# Mutating a minibinder against ABHD10

Target sequence: MENTLVFIHGLESTSQGTKAQYFKKNFPQMIIEDYTDDFKTRMRKLEGILDGKDHLILVGSSFGGLMAAQFALDHEKRVTKLILIAPALTIEGFESAVKQKLQIPVILYHGMKDDVVDPYAVKKIAEKAFNHLEHHLVDDNHPLNNVFPHLPWSKLLCSE

Starting binder sequence: NRDERSREFSRKYRKITRVAERAYENGVITRAEYRRVRRALLVAAAQGPEGLSRLERRVIPFFRRVLRDSGDFPDFDDVD

In silico complex, binder last:
Amino acid sequence: MENTLVFIHGLESTSQGTKAQYFKKNFPQMIIEDYTDDFKTRMRKLEGILDGKDHLILVGSSFGGLMAAQFALDHEKRVTKLILIAPALTIEGFESAVKQKLQIPVILYHGMKDDVVDPYAVKKIAEKAFNHLEHHLVDDNHPLNNVFPHLPWSKLLCSE
Amino acid sequence: NRDERSREFSRKYRKITRVAERAYENGVITRAEYRRVRRALLVAAAQGPEGLSRLERRVIPFFRRVLRDSGDFPDFDDVD
Repeated sequence: MENTLVFIHGLESTSQGTKAQYFKKNFPQMIIEDYTDDFKTRMRKLEGILDGKDHLILVGSSFGGLMAAQFALDHEKRVTKLILIAPALTIEGFESAVKQKLQIPVILYHGMKDDVVDPYAVKKIAEKAFNHLEHHLVDDNHPLNNVFPHLPWSKLLCSE
Repeated sequence: NRDERSREFSRKYRKITRVAERAYENGVITRAEYRRVRRALLVAAAQGPEGLSRLERRVIPFFRRVLRDSGDFPDFDDVD
């Protein structure tokens, strides 16, 4: 079964940012779009882009991680795997939106030096939200500038 | 207009980010102050251009003071 790969950038980035360019080069089939404005507007665009699609592997960074997690909560049967990079799960409303744990695999990478999104607060929320959580606390900052390009993306972006 | 709102969002986000980073890099604000602004920016951005405008109004007097004392003055589109 072939998966549809999606990358959702954060607030400090665009479809032209460093992470997006990495994915465009190494995974040219990946769906990468620009998101702007408030959370509701971004989610409406995401839902429109992915309308009618399934077998999704979602990669989300920071605010895009929050978007990916919310999409998976709303459309779990359509999502095969969730990969979160320093996800902004601490934003008010996410934890209370979790009605029952997601059962799909969730892999989460977070920098221990992250001074934008608290990695320990995110870990607590993620443990309540995701039944199959693989959590990695790495020696890096919020964008994961050092670790990101060395992650095993070929393996991560496969369903097994 | 969606295009206008999108440009306004990006402009305000980048301006606040640049000002905060410059102040921190120049040593005129503490790491704790920088972290507070970055967290507030994330919350404000979730509320769109209006949220960013509210954050801008809250933090501009502080940044004007600290950057003026260092010889820097940030470029703000909505400086009145």

The target is a bacterial protein annotated as palmitoyl-protein thioesterase ABHD10, and the binder has 80 residues. The site combines hydrophobic target residues (L11, F63, I91, V116) with acidic ones on loops (E12, D37, D115). Binder helix 1 lies against target L11, E12, T36 and D37, while helix 2 runs from target D115 to F39 and F63.

All structures and binding outcomes here are computed predictions, not laboratory measurements. Each design mutates the current lead, initially the starting binder, and its mutations carry forward only if it replaces that lead.

## Design 1

Q: What happens with F9->Y, Y13->H and A46->L?

A: The design ranks far lower. Originally, binder F9 rests on target D37, Y13 on target L11 and E12, and A46 on target F63, with a backbone hydrogen bond to target F39. The mutant cannot be placed reliably, so contacts cannot identify the cause.

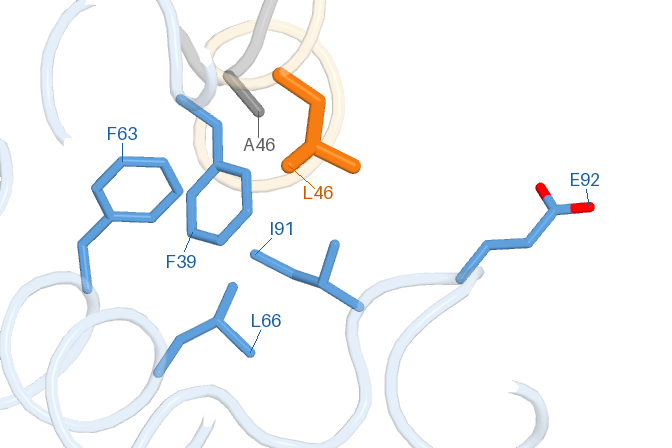
Binder A46->L near target F39, F63 and I91, with the old side chain gray, the new one orange and target residues blue. In every panel, a dashed line is a polar contact in that particular model; only those that persist from model to model count as bonds in the text.

## Design 2

Q: What does R39->H do in helix 2?

A: Predicted affinity is much higher, and this becomes the current lead. The arginine only grazes target D115 and V116, whereas histidine packs against target T90. A compact ring probably fits here better than a long, flexible chain. Binder F9 also gains target L11 and binder Y34 gains target D115, although binder L42 leaves target L11.

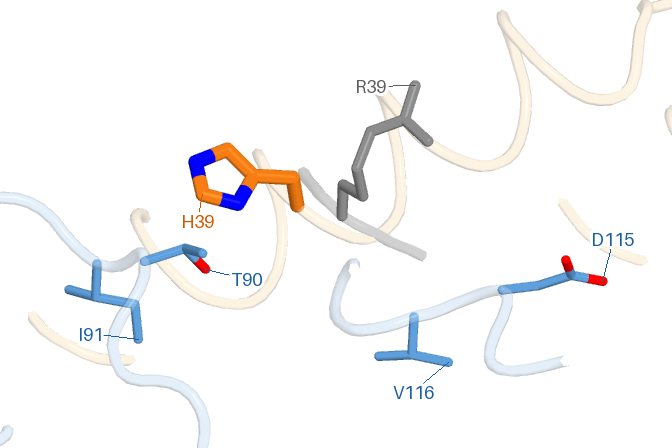
Binder R39->H with target T90, I91, D115 and V116.

## Design 3

Q: How does R35->H fare in the same helix?

A: Predicted binding is sharply reduced. Binder R35 forms a salt bridge with target D115. Histidine hydrogen-bonds there and touches target V116, but is shorter and mostly uncharged. Losing the charge pair likely matters, and binder S6, F9 and Y34 also lose packing.

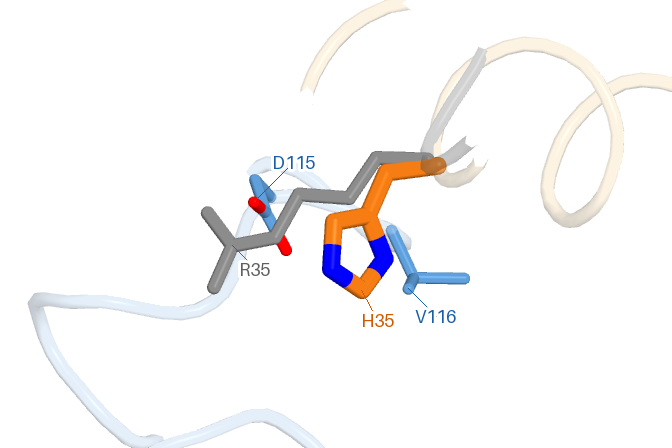
Binder R35->H with target D115 and V116, the old binder laid onto the new pose.

## Design 4

Q: What follows from R5->N, R31->Y and A45->E?

A: The trio is predicted to destabilize the complex greatly, and no dependable pose emerges. In the lead, binder R5 and R31 form salt bridges with target D37 and D115, and binder A45 sits on target L11. Removing positive charges and adding an acid plausibly suits this acidic surface poorly.

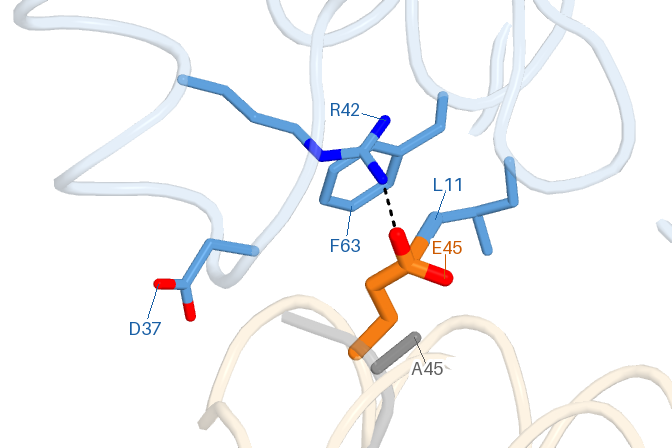
Binder A45->E with target L11, D37, R42 and F63.

## Design 5

Q: What about S6->L, R35->E and A45->V?

A: The modelled interaction gets much weaker. Binder L6 trades serine's hydrogen bond to target T36 for packing on target D37. Binder E35 puts an acid against target D115, replacing a salt bridge with likely repulsion. Binder V45 keeps target L11 and adds D38, F39 and F63, but the pose shifts and binder R5 loses its salt bridge. Any of the three could be responsible.

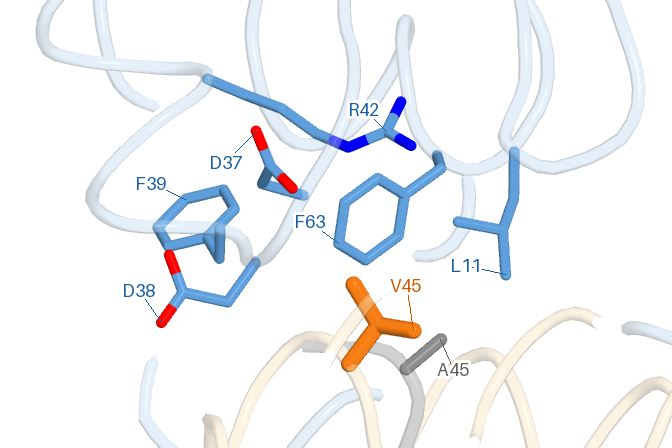
Binder A45->V with target L11, D38, F39 and F63.

## Design 6

Q: What does F9->H do in helix 1?

A: Predicted binding is essentially unchanged, so the lead stays. Histidine keeps phenylalanine's contact with target D37 but not with target L11, while binder R5 gains a salt bridge to target D38. These changes may offset each other.

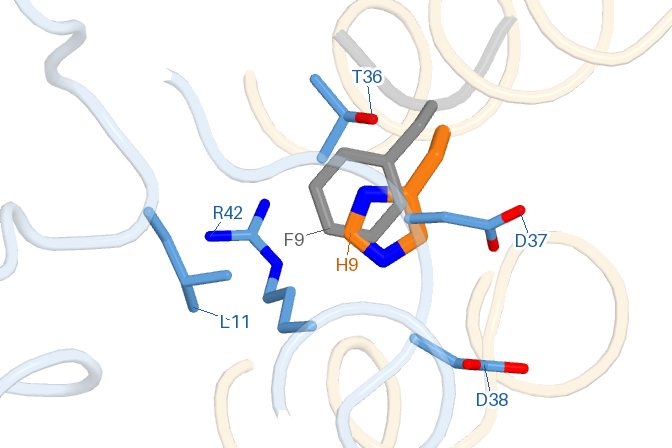
Binder F9->H with target L11, D37 and D38.

## Design 7

Q: How do Y13->H, H39->A and A46->Y perform together?

A: The design ranks lower. Binder H13 still packs on target L11 and E12 but lacks tyrosine's hydrogen bond to E12, and binder A39 gives up target T90. Binder Y46 reaches target F39, L66, I91 and G93, yet loses the backbone bond to F39 as the pose moves. The wider contact apparently fails to cover the losses.

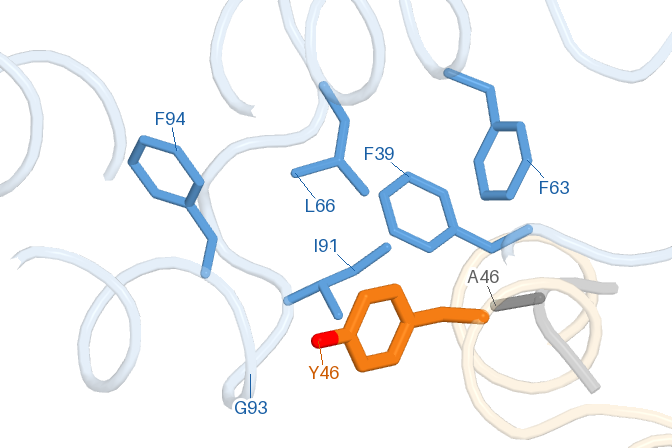
Binder A46->Y with target F39, L66, I91 and G93.

## Design 8

Q: What is the effect of Y13->E alone?

A: Predicted affinity is far lower. Glutamate still touches target L11 but loses both the packing and the hydrogen bond with target E12. It also brings a negative charge near that acid, which probably adds to the cost.

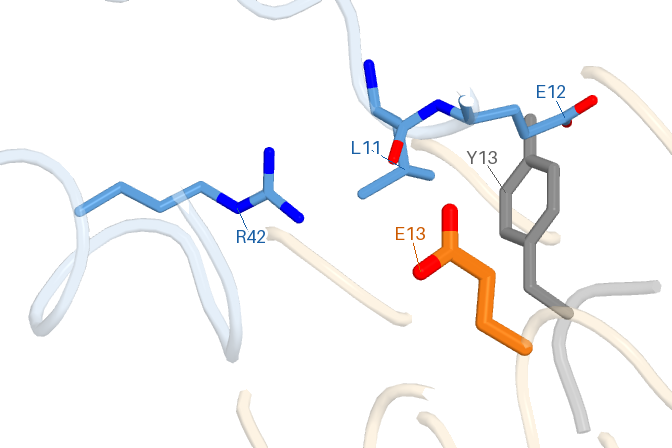
Binder Y13->E with target L11, E12 and R42.

## Design 9

Q: How does the complex respond to A45->M?

A: This mutation is predicted to destabilize it severely. Both side chains pack on target L11, and the only contact lost is between binder F9 and that leucine. The contacts hardly explain so large a drop, though there may be room only for a small residue.

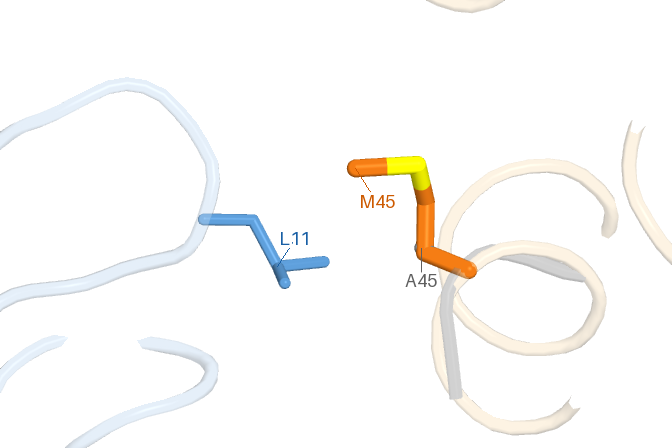
Binder A45->M with target L11.

## Design 10

Q: What happens with Y13->L?

A: The modelled interaction gets weaker. Leucine retains target L11 but offers nothing to target E12. The pose shifts, and binder R5 loses its salt bridge to target D37. The drop is smaller than with glutamate, consistent with losing tyrosine's contacts without adding repulsion.

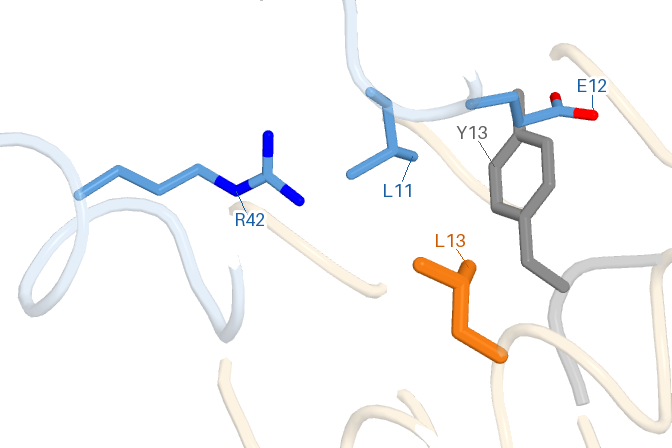
Binder Y13->L with target L11, E12 and R42.

## Design 11

Q: How does H39->N compare with the current lead?

A: It ranks lower. Histidine packs against target T90, which asparagine only brushes. Since both are polar, the ring's shape and surface seem to be what counts.

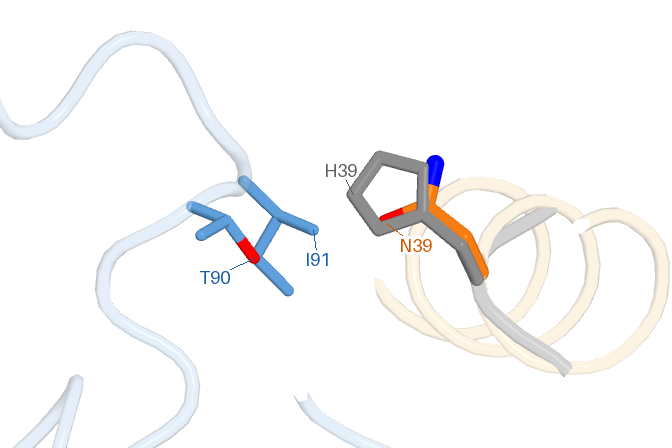
Binder H39->N with target T90 and I91.

## Design 12

Q: What comes of F9->Y, A46->V and Q47->N?

A: Predicted binding is reduced. Binder Y9 keeps target D37 and swaps packing on target L11 for a hydrogen bond to target R42. Binder V46 retains alanine's contacts and adds target I91, while binder position 47 stays at the fringe of target D38. These contacts give no clear reason for the decline.

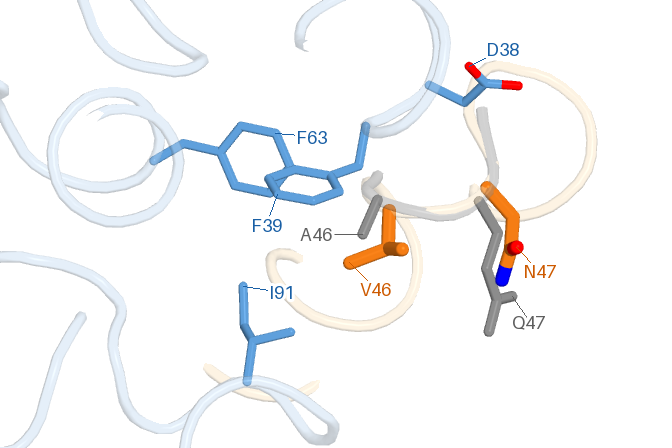
Binder A46->V and Q47->N with target D38, F39, F63 and I91.

## Design 13

Q: What do Y13->W, T17->R and R38->M do?

A: Predicted affinity is lower. Binder W13 preserves tyrosine's packing but not its hydrogen bond to target E12. Binder M38 keeps target V116 but loses the salt bridge to E12. Binder R17 forms a new one where threonine hardly reached, apparently without making up the difference.

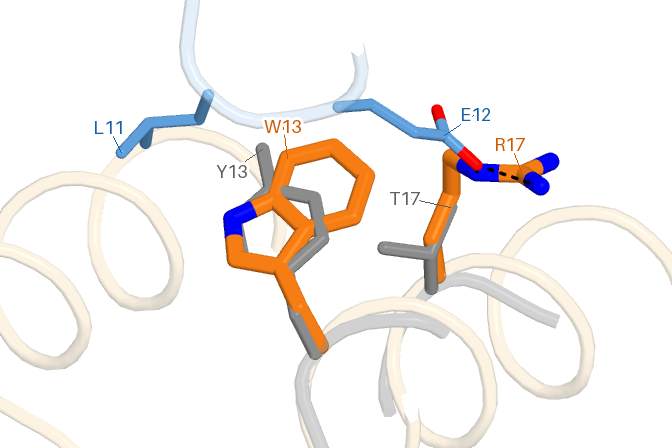
Binder Y13->W and T17->R with target L11 and E12.

## Design 14

Q: How does F9->Y fare alongside Y34->V and R38->Q?

A: The design ranks far lower. Binder Y9 packs on target D37 and D38 rather than L11 and D37, and the shorter binder V34 no longer reaches target D115. Binder Q38 keeps target V116 but cannot form a salt bridge with target E12, which also loses its hydrogen bond from binder Y13. Leaving that acid without these partners is one plausible cause.

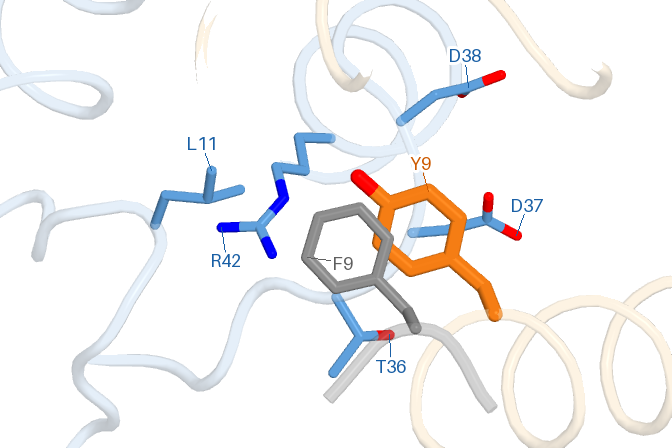
Binder F9->Y with target L11, D37 and D38.

## Design 15

Q: What results from Y13->F, R31->L and Y34->L?

A: The modelled interaction gets weaker. Binder F13 packs like tyrosine but has no hydroxyl for target E12. Both leucines lose touch with target D115, removing a salt bridge and a packing contact. The pose shifts, bringing binder E21 near the like-charged target E12. Nonpolar residues seem poor partners for these acids, though no mutation is isolated.

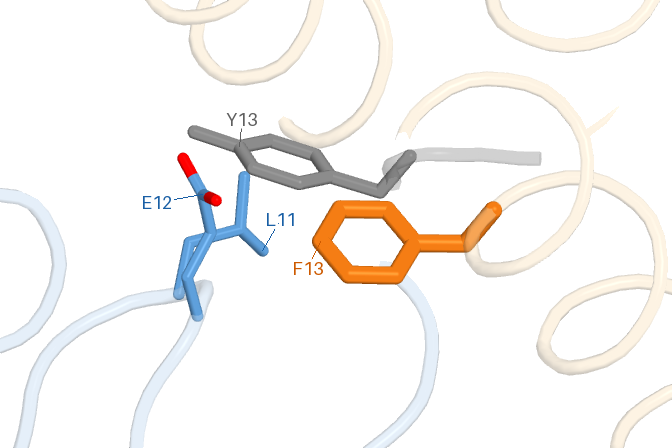
Binder Y13->F with target L11 and E12.

## Design 16

Q: What happens when F9->H joins E25->K and L42->M?

A: Predicted binding is improved, and this becomes the current lead. Binder L42 packs only on target I91, whereas flexible methionine spans target L11, I91 and V117. Binder H9 leaves target L11 but hydrogen-bonds to the backbone of target D37. Binder position 25 makes no lasting contact either way, though lysine may complement the site's charge. Binder Y24 now engages target D115, and binder R35 reaches target D118. Methionine is a plausible contributor, since F9->H alone is neutral, but it is never tested separately.

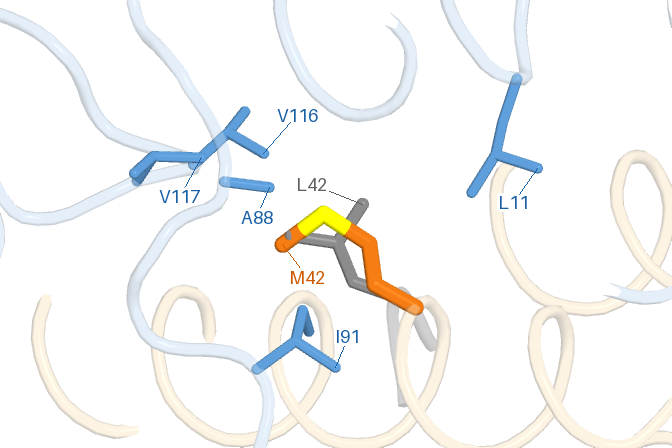
Binder L42->M with target L11, I91 and V117.

## Design 17

Q: What do S6->A, S10->A and Q47->R change?

A: The design ranks about the same, so the lead stays. Binder A6 loses serine's hydrogen bond to target T36, and binder position 10 remains out of contact. Binder R47 leaves the edge of target D38 for a salt bridge with target E92, which loses its hydrogen bond from binder H39. Gains and losses may cancel.

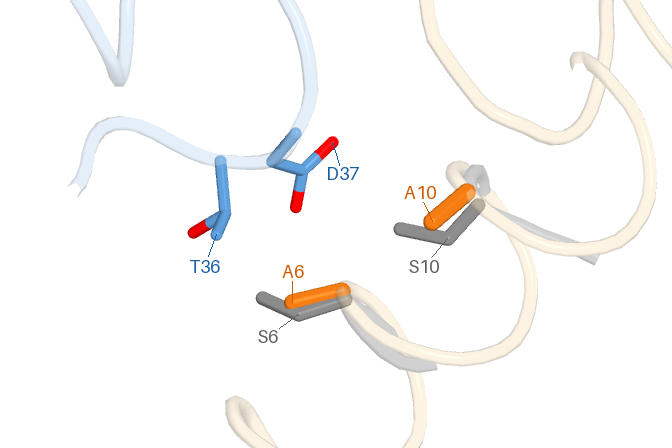
Binder S6->A and S10->A with target T36 and D37.

## What this target wants

Design 16 is best overall, carrying F9->H, E25->K, R39->H and L42->M. It ranks far higher than the starting binder, with a confidently predicted interface.

Final binder sequence: NRDERSREHSRKYRKITRVAERAYKNGVITRAEYRRVRHALMVAAAQGPEGLSRLERRVIPFFRRVLRDSGDFPDFDDVD

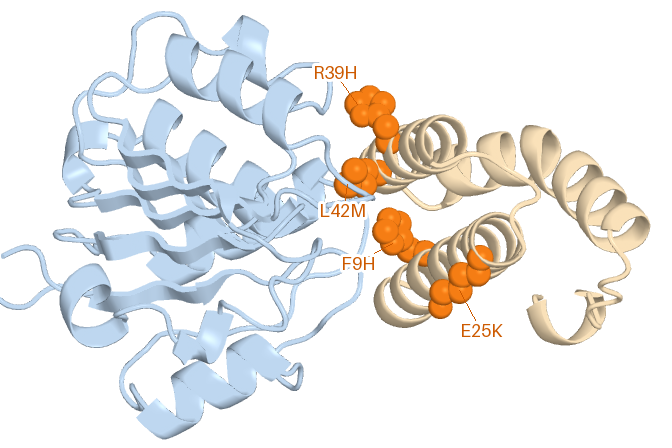
The final complex, with the target pale blue, the binder pale orange and side chains that differ from the start as orange spheres.

The predictions favor a snug hydrophobic center. Binder M42 and V43 cover target I91, small A45 meets target L11, and A46 meets target F63 while bonding to the backbone of target F39. Binder position 39 does best with histidine, against target T90, I91 and E92.

Around that center, they favor positive charges and hydrogen-bond donors facing the target's acids. Binder R5 pairs with target D37 and D38, R31 with target D115, R35 with target D118, and R38 with target E12. Binder position 13 prefers tyrosine, whose ring packs on target L11 and whose hydroxyl can bond to target E12. Binder Y24 and Y34 flank target D115. Binder position 9 accepts phenylalanine or histidine, and S6 appears replaceable.

The predictions argue against acids facing target E12 or D115, removing the interface arginines above, and enlarging binder A45 or A46. The evidence is firmest at binder positions 13, 35, 39 and 45, where single mutations isolate the effect.